The target is 50S ribosomal protein L28 from Bacteria candidate phyla.

Target sequence: MASKKRRAWKAFRVDSKGRLRFMFHPHQGTTVVPFGVWLKTKARWVRNPGKRRGKAFRSGFHCFLNKQRMATFKKVTKKEYLVLPVWVRGLRPKPRTIVNAYLAQELYVPRRRRDD

Starting nanobody, numbered sequentially: EVQLVESGGGLVQPGGSLRLSCAASGRTSSIFWMAWFRQAPGQEREFVAGIFWEFGSTLYADSVRGRFTNSRDNSKNTLYLQMNSLRAEDTAVYYCAAIDGTDGIRLFNYRKYNYWGQGTLVTVSS

Computed backbone of the complex, before any changes:
Amino acid sequence: MASKKRRAWKAFRVDSKGRLRFMFHPHQGTTVVPFGVWLKTKARWVRNPGKRRGKAFRSGFHCFLNKQRMATFKKVTKKEYLVLPVWVRGLRPKPRTIVNAYLAQELYVPRRRRDD
Amino acid sequence: EVQLVESGGGLVQPGGSLRLSCAASGRTSSIFWMAWFRQAPGQEREFVAGIFWEFGSTLYADSVRGRFTNSRDNSKNTLYLQMNSLRAEDTAVYYCAAIDGTDGIRLFNYRKYNYWGQGTLVTVSS
């Protein structure tokens, strides 16, 4: 049974040409964020940054389920980013997060705000 | 349809300040991203500052970072550009522009914007 899509919010970097880029592993190496298509995560085991002995967890697309969480995220990341509304599937809470982030198995970045 | 109307341009001395306004009307709930561009004589329109309409996340051109501040008044559907420490090279017609989607988006490319205002002239002269 396919998971239902859900609205979420996701942070992106902006490159020198004004294109949106992914911020987090394993997707950080992607040059340009594909719009208007469903993406599946490149599942791998990762650790929280700065944790030598922290337990690994399955990766996914980092996102937040409500807008208020973005203020806390900004405090802890100390990076400049742009937030967009997105659709996601297959949500799991990110382990040991202080910002209540989620990891999604699938991501859709709309071409327009009302794009499904 | 979205309509954009700029105001607040004028003549100011170097080091001075101005605040530009861009009033949005029509289908404003469809706005994804709004930006200020400027055009000096003989130049193409260049990106100045932009804002993700719903959350207020901002992005600035390097030439204005630290001097200009983009902000939004949700109750008035109005985008503001506070311009401080103005310099002669800031002289230009300033345009408000908007995108209602992300298809082919290049935030710094004026040709990718759907809606434009008429422009407001800022002159910085000693």

All structures and binding outcomes here are computer predictions, not measurements.

## Variant 1: positions 101 and 108

With glycine 101 to tryptophan and phenylalanine 108 to methionine, both in CDR3, predicted affinity comes out even with the template, meaning the best design so far. Trp101 reaches target Arg112, but Met108 keeps only Gly18 of the target patch that phenylalanine covers (Val14, Ser16, Lys17, Gly18). Gains and losses may cancel, and the template stays.

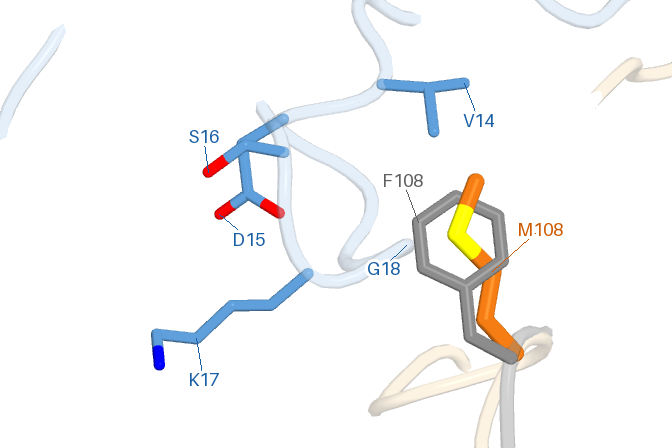
Phenylalanine 108 to methionine beside target Val14 to Gly18, with the old side chain gray, the new one orange and target residues blue. The close-ups each come from a single predicted structure, whose polar contacts are dashed; the text follows the consensus of the predictions, so the two can differ.

## Variant 2: positions 103 and 105

What aspartate 103 to serine and isoleucine 105 to leucine do in CDR3, basically, is boost predicted binding. The local contacts don't explain it: Ser103 gives up a salt bridge to target Arg111, and Leu105 only grazes target Phe35. The gain may come from a shift in pose, which brings binder Phe32 against target Phe35 and binder Phe55 against target Pro110 and Arg111. This becomes the template.

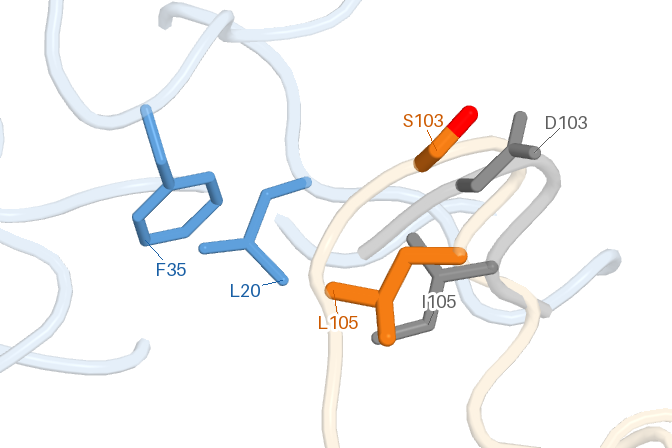
Isoleucine 105 to leucine and aspartate 103 to serine with target Leu20 and Phe35, the old binder laid onto the new pose.

## Variant 3: positions 32 and 106

Taken as a pair, phenylalanine 32 to tyrosine (CDR1) and arginine 106 to glutamine (CDR3) appear binding-neutral in the model. Tyr32 hydrogen bonds to the backbone of target Pro110 but leaves target Phe35. Gln106 removes a positive charge next to target Arg19, which sounds helpful, yet there is no net gain and neither mutation is kept.

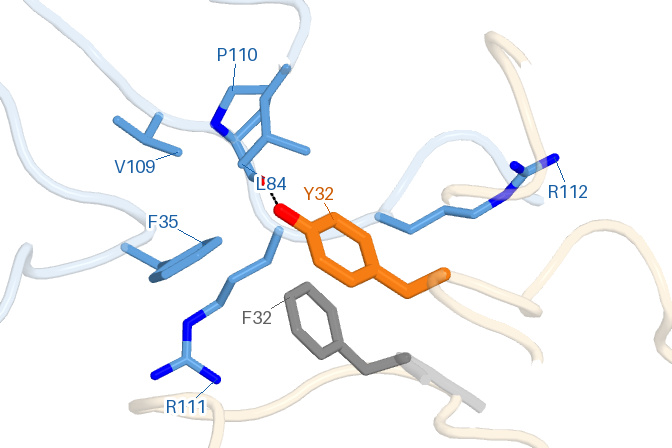
Phenylalanine 32 to tyrosine near target Phe35, Pro110, Arg111 and Arg112.

## Variant 4: position 102

For threonine 102 to serine in CDR3, predicted affinity comes out level with the template. Either side chain rests against target Phe35, so threonine's extra methyl seems to matter little. Thr102 stays.

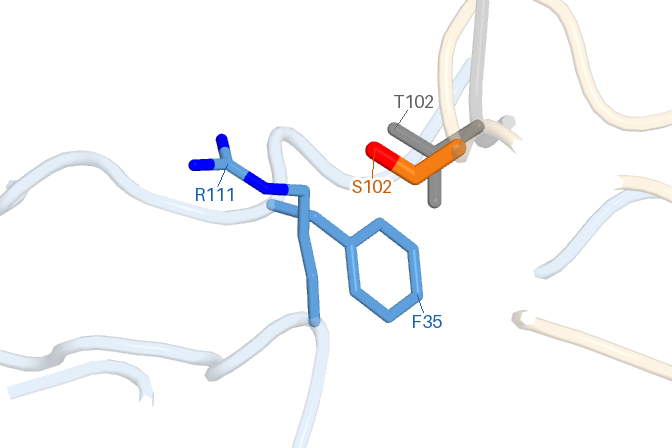
Threonine 102 to serine beside target Phe35 and Arg111.

## Variant 5: positions 55 and 57

In CDR2, phenylalanine 55 to aspartate with serine 57 to isoleucine sharply reduces predicted binding, and the model finds no reliable placement for the variant. In the template, Phe55 lies against target Pro85 and the stretch from Pro110 to Arg113, while Ser57 hydrogen bonds to the backbone of target Val83. Aspartate lacks the broad nonpolar face and isoleucine lacks the hydroxyl, so either could be responsible.

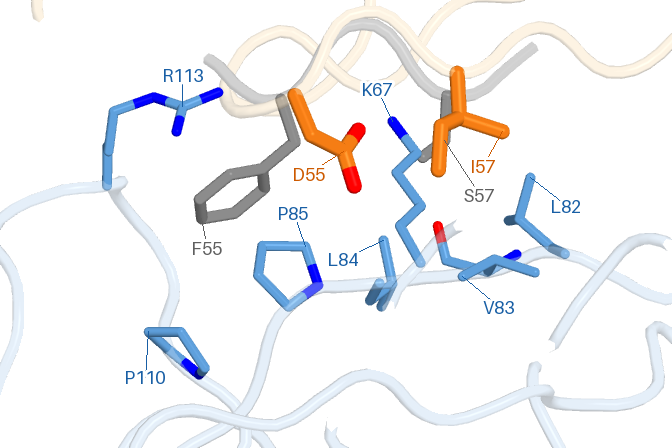
Phenylalanine 55 to aspartate and serine 57 to isoleucine, laid onto the earlier pose near target Val83, Pro85 and Pro110.

## Variant 6: positions 30 and 32

Taken together, serine 30 to proline and phenylalanine 32 to methionine in CDR1 appear to disfavor binding in the model. Position 30 is marginal before and after, but Met32 loses the ring's contacts with target Phe35 and Arg111. The pose shifts, and binder Phe55 leaves target Pro110, Arg111 and Arg112. The missing ring is a plausible cause, though proline could also distort the loop.

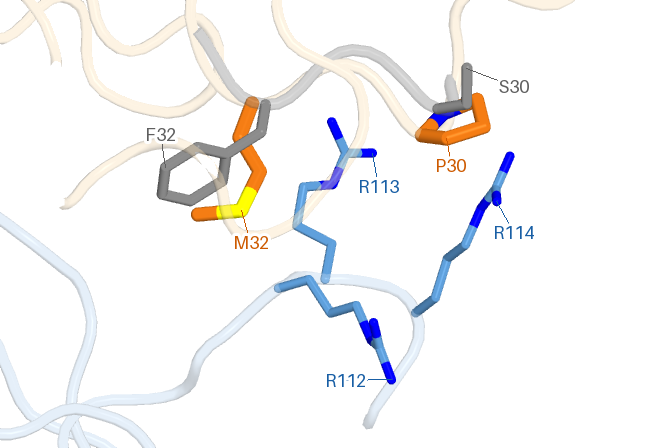
Phenylalanine 32 to methionine and serine 30 to proline near target Arg112 to Arg114, the old binder laid onto the new pose.

## Variant 7: positions 55 and 107

With phenylalanine 55 to tyrosine and leucine 107 to glycine, predicted affinity comes out far behind the template, with no dependable bound structure. Tyrosine adds a hydroxyl to the ring beside target Pro85 and Pro110. In CDR3, Leu107 sits against target Gly18 and pairs backbones with it, and glycine could loosen that pairing by adding flexibility. The two effects can't be separated.

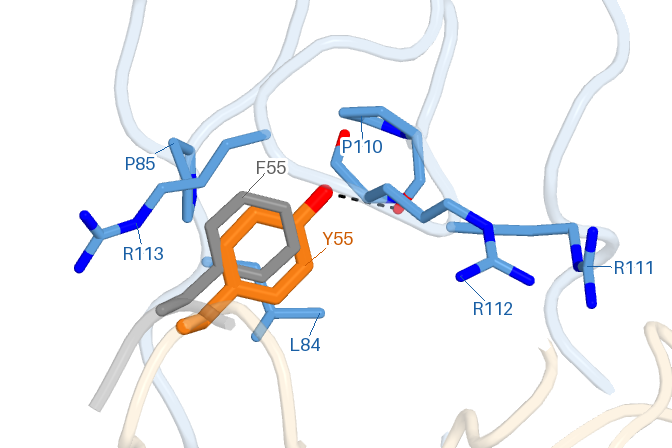
Phenylalanine 55 to tyrosine among target Leu84, Pro85 and Pro110 to Arg113.

## Variant 8: position 100

What aspartate 100 to threonine does, basically, is raise predicted binding. Neither residue holds a stable contact with the target here, but binder Leu105 now settles against target Phe35. The effect may be indirect, through the shape of CDR3. Thr100 joins the template.

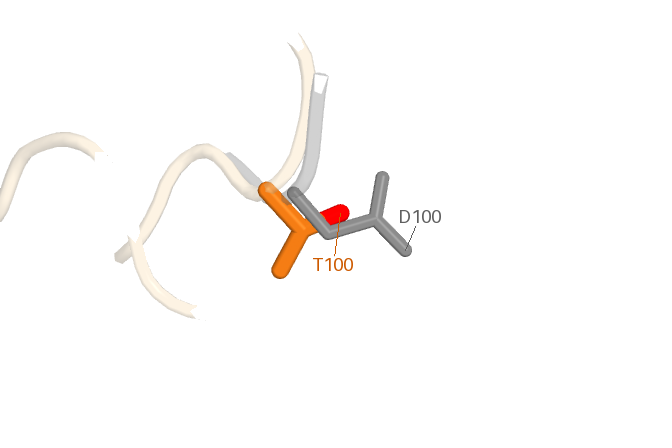
Aspartate 100 to threonine, with no target residue close enough to draw.

## Variant 9: position 105

Taken on its own, leucine 105 to phenylalanine appears to weaken modelled binding. The ring meets target Leu20 instead of target Phe35, the partner of both leucine and the original isoleucine. This spot seems to suit an aliphatic side chain better than a bulky ring, and Leu105 stays.

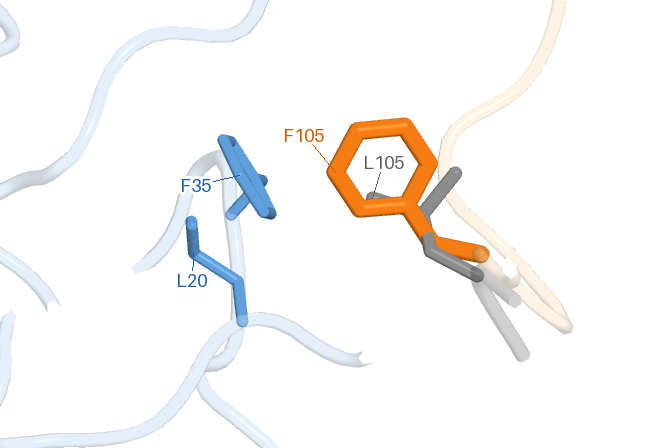
Leucine 105 to phenylalanine beside target Leu20 and Phe35.

## Variant 10: positions 58 and 101

With threonine 58 to isoleucine (CDR2) and glycine 101 to serine, predicted affinity about matches the template. Position 58 only brushes target Leu82 either way, and neither residue at 101 engages the target consistently. Binder Trp33 loses target Leu82 and binder Leu59 loses target Glu80, at no evident net cost. The template is unchanged.

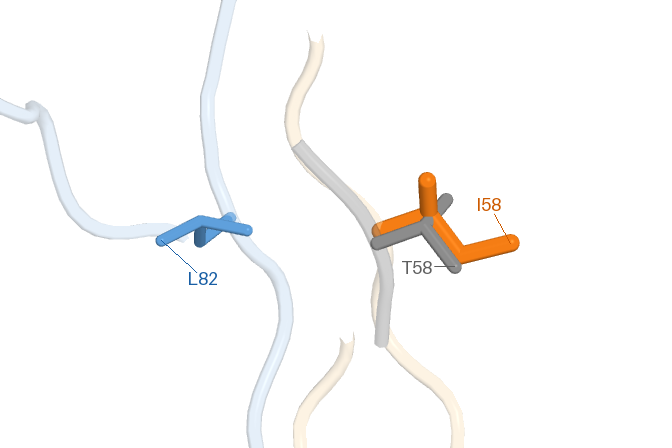
Threonine 58 to isoleucine near target Leu82.

## Variant 11: positions 54 and 57

Glutamate 54 to phenylalanine plus serine 57 to alanine, both in CDR2, lowers predicted binding. Phe54 still touches target Arg112 but loses glutamate's hydrogen bonding with target Arg113. Ala57 has no hydroxyl to offer the backbone of target Val83, and the pose shifts. These polar links probably help position the loop, though the variant can't say which matters more.

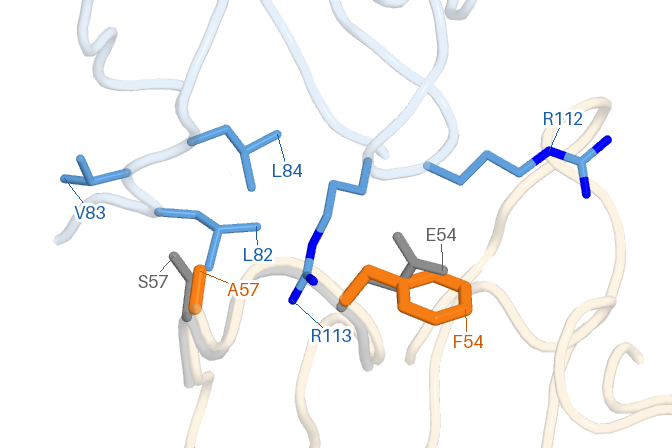
Glutamate 54 to phenylalanine and serine 57 to alanine near target Val83, Arg112 and Arg113.

## Variant 12: positions 58 and 103

Taken as a pair, threonine 58 to isoleucine and serine 103 to aspartate appear to favor binding in the model. Ile58 remains peripheral. Where serine makes no lasting contact, Asp103 restores the salt bridge to target Arg111 and lies against target Arg114, while binder Ser30 gains a backbone hydrogen bond to target Arg112.

An acid suits this arginine run, so Asp103 is the likelier contributor, although it isn't tested alone. If so, variant 2 may have gained despite losing it. Both mutations enter the template.

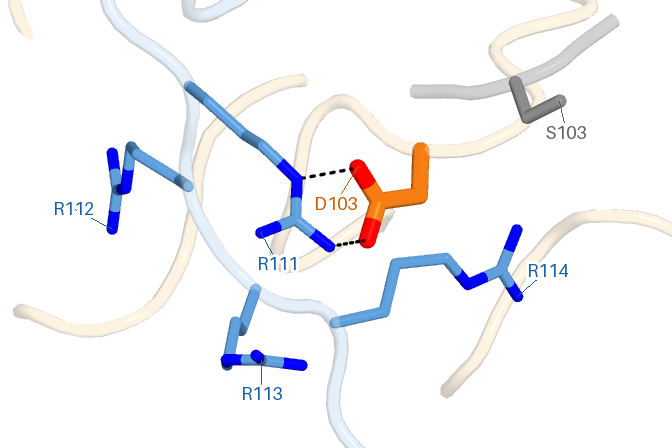
Serine 103 to aspartate beside target Arg111 to Arg114.

## Variant 13: positions 32 and 101

For phenylalanine 32 to tyrosine with glycine 101 to serine, predicted affinity falls behind the template. Phe32 now touches target Leu84 and Arg112, and tyrosine keeps only the arginine. Ser101, like glycine, makes just glancing contact. Binder Ser29 and Ser30 lose their backbone hydrogen bonds to target Arg112, and binder Phe55 loses its own to target Lys67, suggesting a disturbance that spreads beyond CDR1.

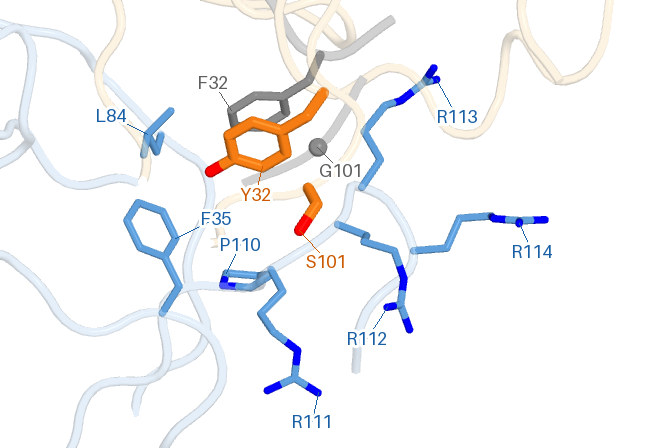
Phenylalanine 32 to tyrosine and glycine 101 to serine near target Leu84 and Arg111 to Arg114.

## Variant 14: positions 32 and 114

What phenylalanine 32 to tyrosine and asparagine 114 to aspartate (CDR3) do, basically, is cut predicted binding heavily. Tyr32 leaves target Leu84 and Arg112 for Phe35, Arg111 and the Pro110 backbone. Binder Asp114 loses asparagine's hydrogen bond to the backbone of target Asp115. The same backbone bonds vanish as in variant 13, which casts suspicion on the shared tyrosine, even though the earlier template tolerates it in variant 3.

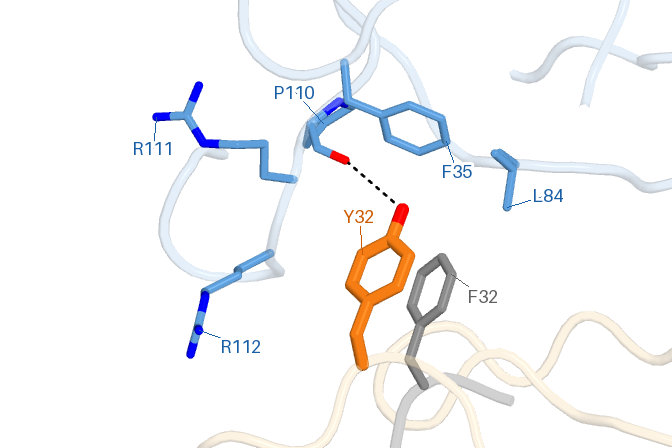
Phenylalanine 32 to tyrosine among target Phe35, Leu84 and Pro110 to Arg112.

## Variant 15: position 108

Taken on its own, phenylalanine 108 to tyrosine appears neutral for predicted binding. Both rings cover target Val14, Ser16 and Gly18, so there seems to be room for a hydroxyl but no reward for it. Phe108 stays.

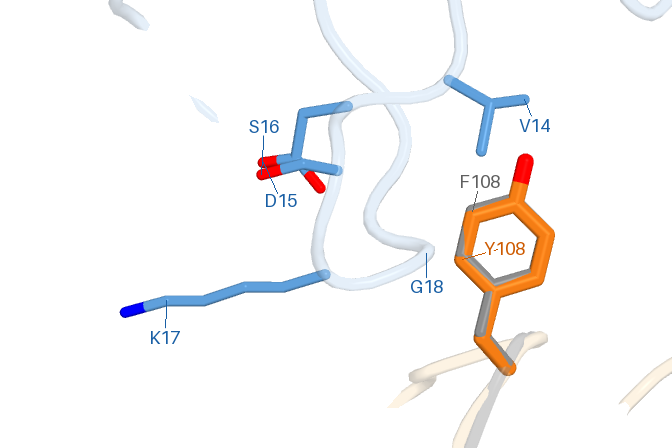
Phenylalanine 108 to tyrosine beside target Val14 to Gly18.

## Variant 16: position 100

With threonine 100 to lysine, predicted affinity comes out behind the template. By now Thr100 touches target Asp115 and hydrogen bonds to its backbone. Lysine makes no stable contact, and backbone bonds from binder Ser30 to target Arg112 and binder Lys112 to target Arg114 disappear. Since threonine also outperforms aspartate, a small, uncharged side chain seems to fit best.

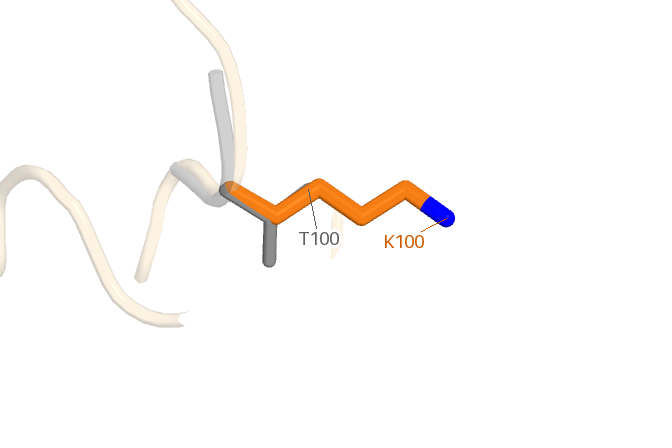
Threonine 100 to lysine, the old binder laid onto the new pose, with no target residue close enough to draw.

## Variant 17: positions 101 and 114

Glycine 101 to serine with asparagine 114 to aspartate basically leaves predicted binding as it was. Ser101 hydrogen bonds to the backbone of target Arg112, and binder Asp114 trades its bond to target Asp115 for a salt bridge with target Arg114. Neither is kept, but their harmlessness together further implicates Tyr32 in variants 13 and 14.

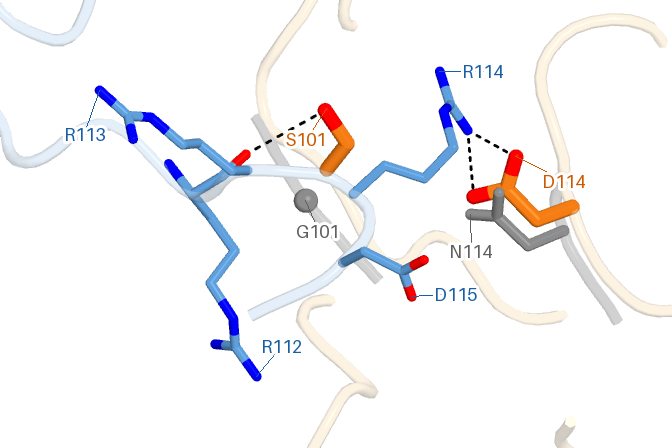
Glycine 101 to serine and asparagine 114 to aspartate beside target Arg112 to Asp115.

## Variant 18: positions 103 and 107

Taken together, aspartate 103 to threonine and leucine 107 to tryptophan appear to disfavor binding strongly in the model. Thr103 loses the salt bridge to target Arg111. Trp107 keeps the backbone pairing with target Gly18 and spreads onto target Leu20, Phe35 and Leu82, but the pose shifts and binder Trp33 and Phe55 lose target Leu82 and Trp9, respectively. Earlier templates manage without Asp103, so tryptophan's bulk may well be part of the problem.

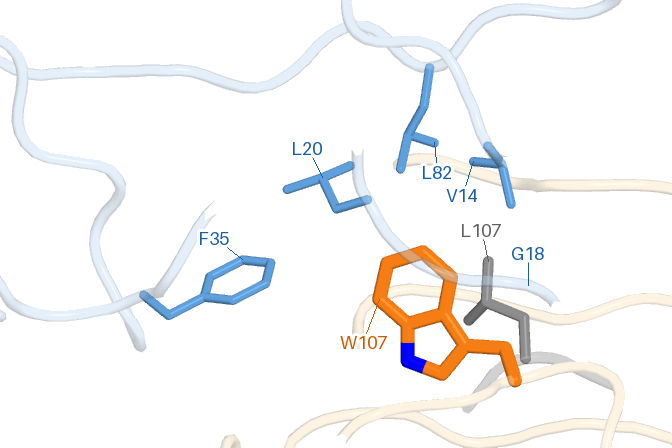
Leucine 107 to tryptophan among target Val14, Gly18, Leu20, Phe35 and Leu82.

## What the predictions favor

The best design is variant 12, which differs from the start by threonine 58 to isoleucine, aspartate 100 to threonine and isoleucine 105 to leucine. Its predicted binding is far better than the starting nanobody's, with moderate confidence in the modelled interface.

Final sequence: EVQLVESGGGLVQPGGSLRLSCAASGRTSSIFWMAWFRQAPGQEREFVAGIFWEFGSILYADSVRGRFTNSRDNSKNTLYLQMNSLRAEDTAVYYCAAITGTDGLRLFNYRKYNYWGQGTLVTVSS

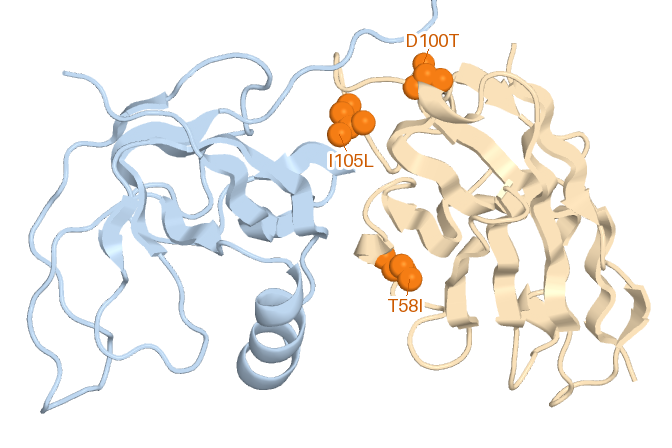
The final complex, with the target pale blue, the binder pale orange and side chains that differ from the start as orange spheres.

The predictions favor nonpolar cover for the target's strands. Binder Phe32, Trp33, Phe52 and Phe55 gather around target Leu82, Leu84, Pro85 and Trp9, with the Ser57 hydroxyl holding the backbone of target Val83. In CDR3, they favor leucine at 105 against target Leu20 and Phe35, leucine at 107 pairing with target Gly18, and phenylalanine or tyrosine at 108 over target Val14 and Ser16.

The target's charged tail appears to want well-placed polar partners: binder Asp103 for Arg111, small neutral Thr100 for Asp115, and backbone bonds from binder Ser29, Ser30 and Thr102 for Arg112.

Avoid a charge at binder position 100 and a ring at 105. Be wary of replacing Phe32, Glu54, Phe55, Ser57 or Leu107 too, although that evidence comes only from paired mutations. An added contact is not enough in these predictions, and it often comes at the expense of others nearby.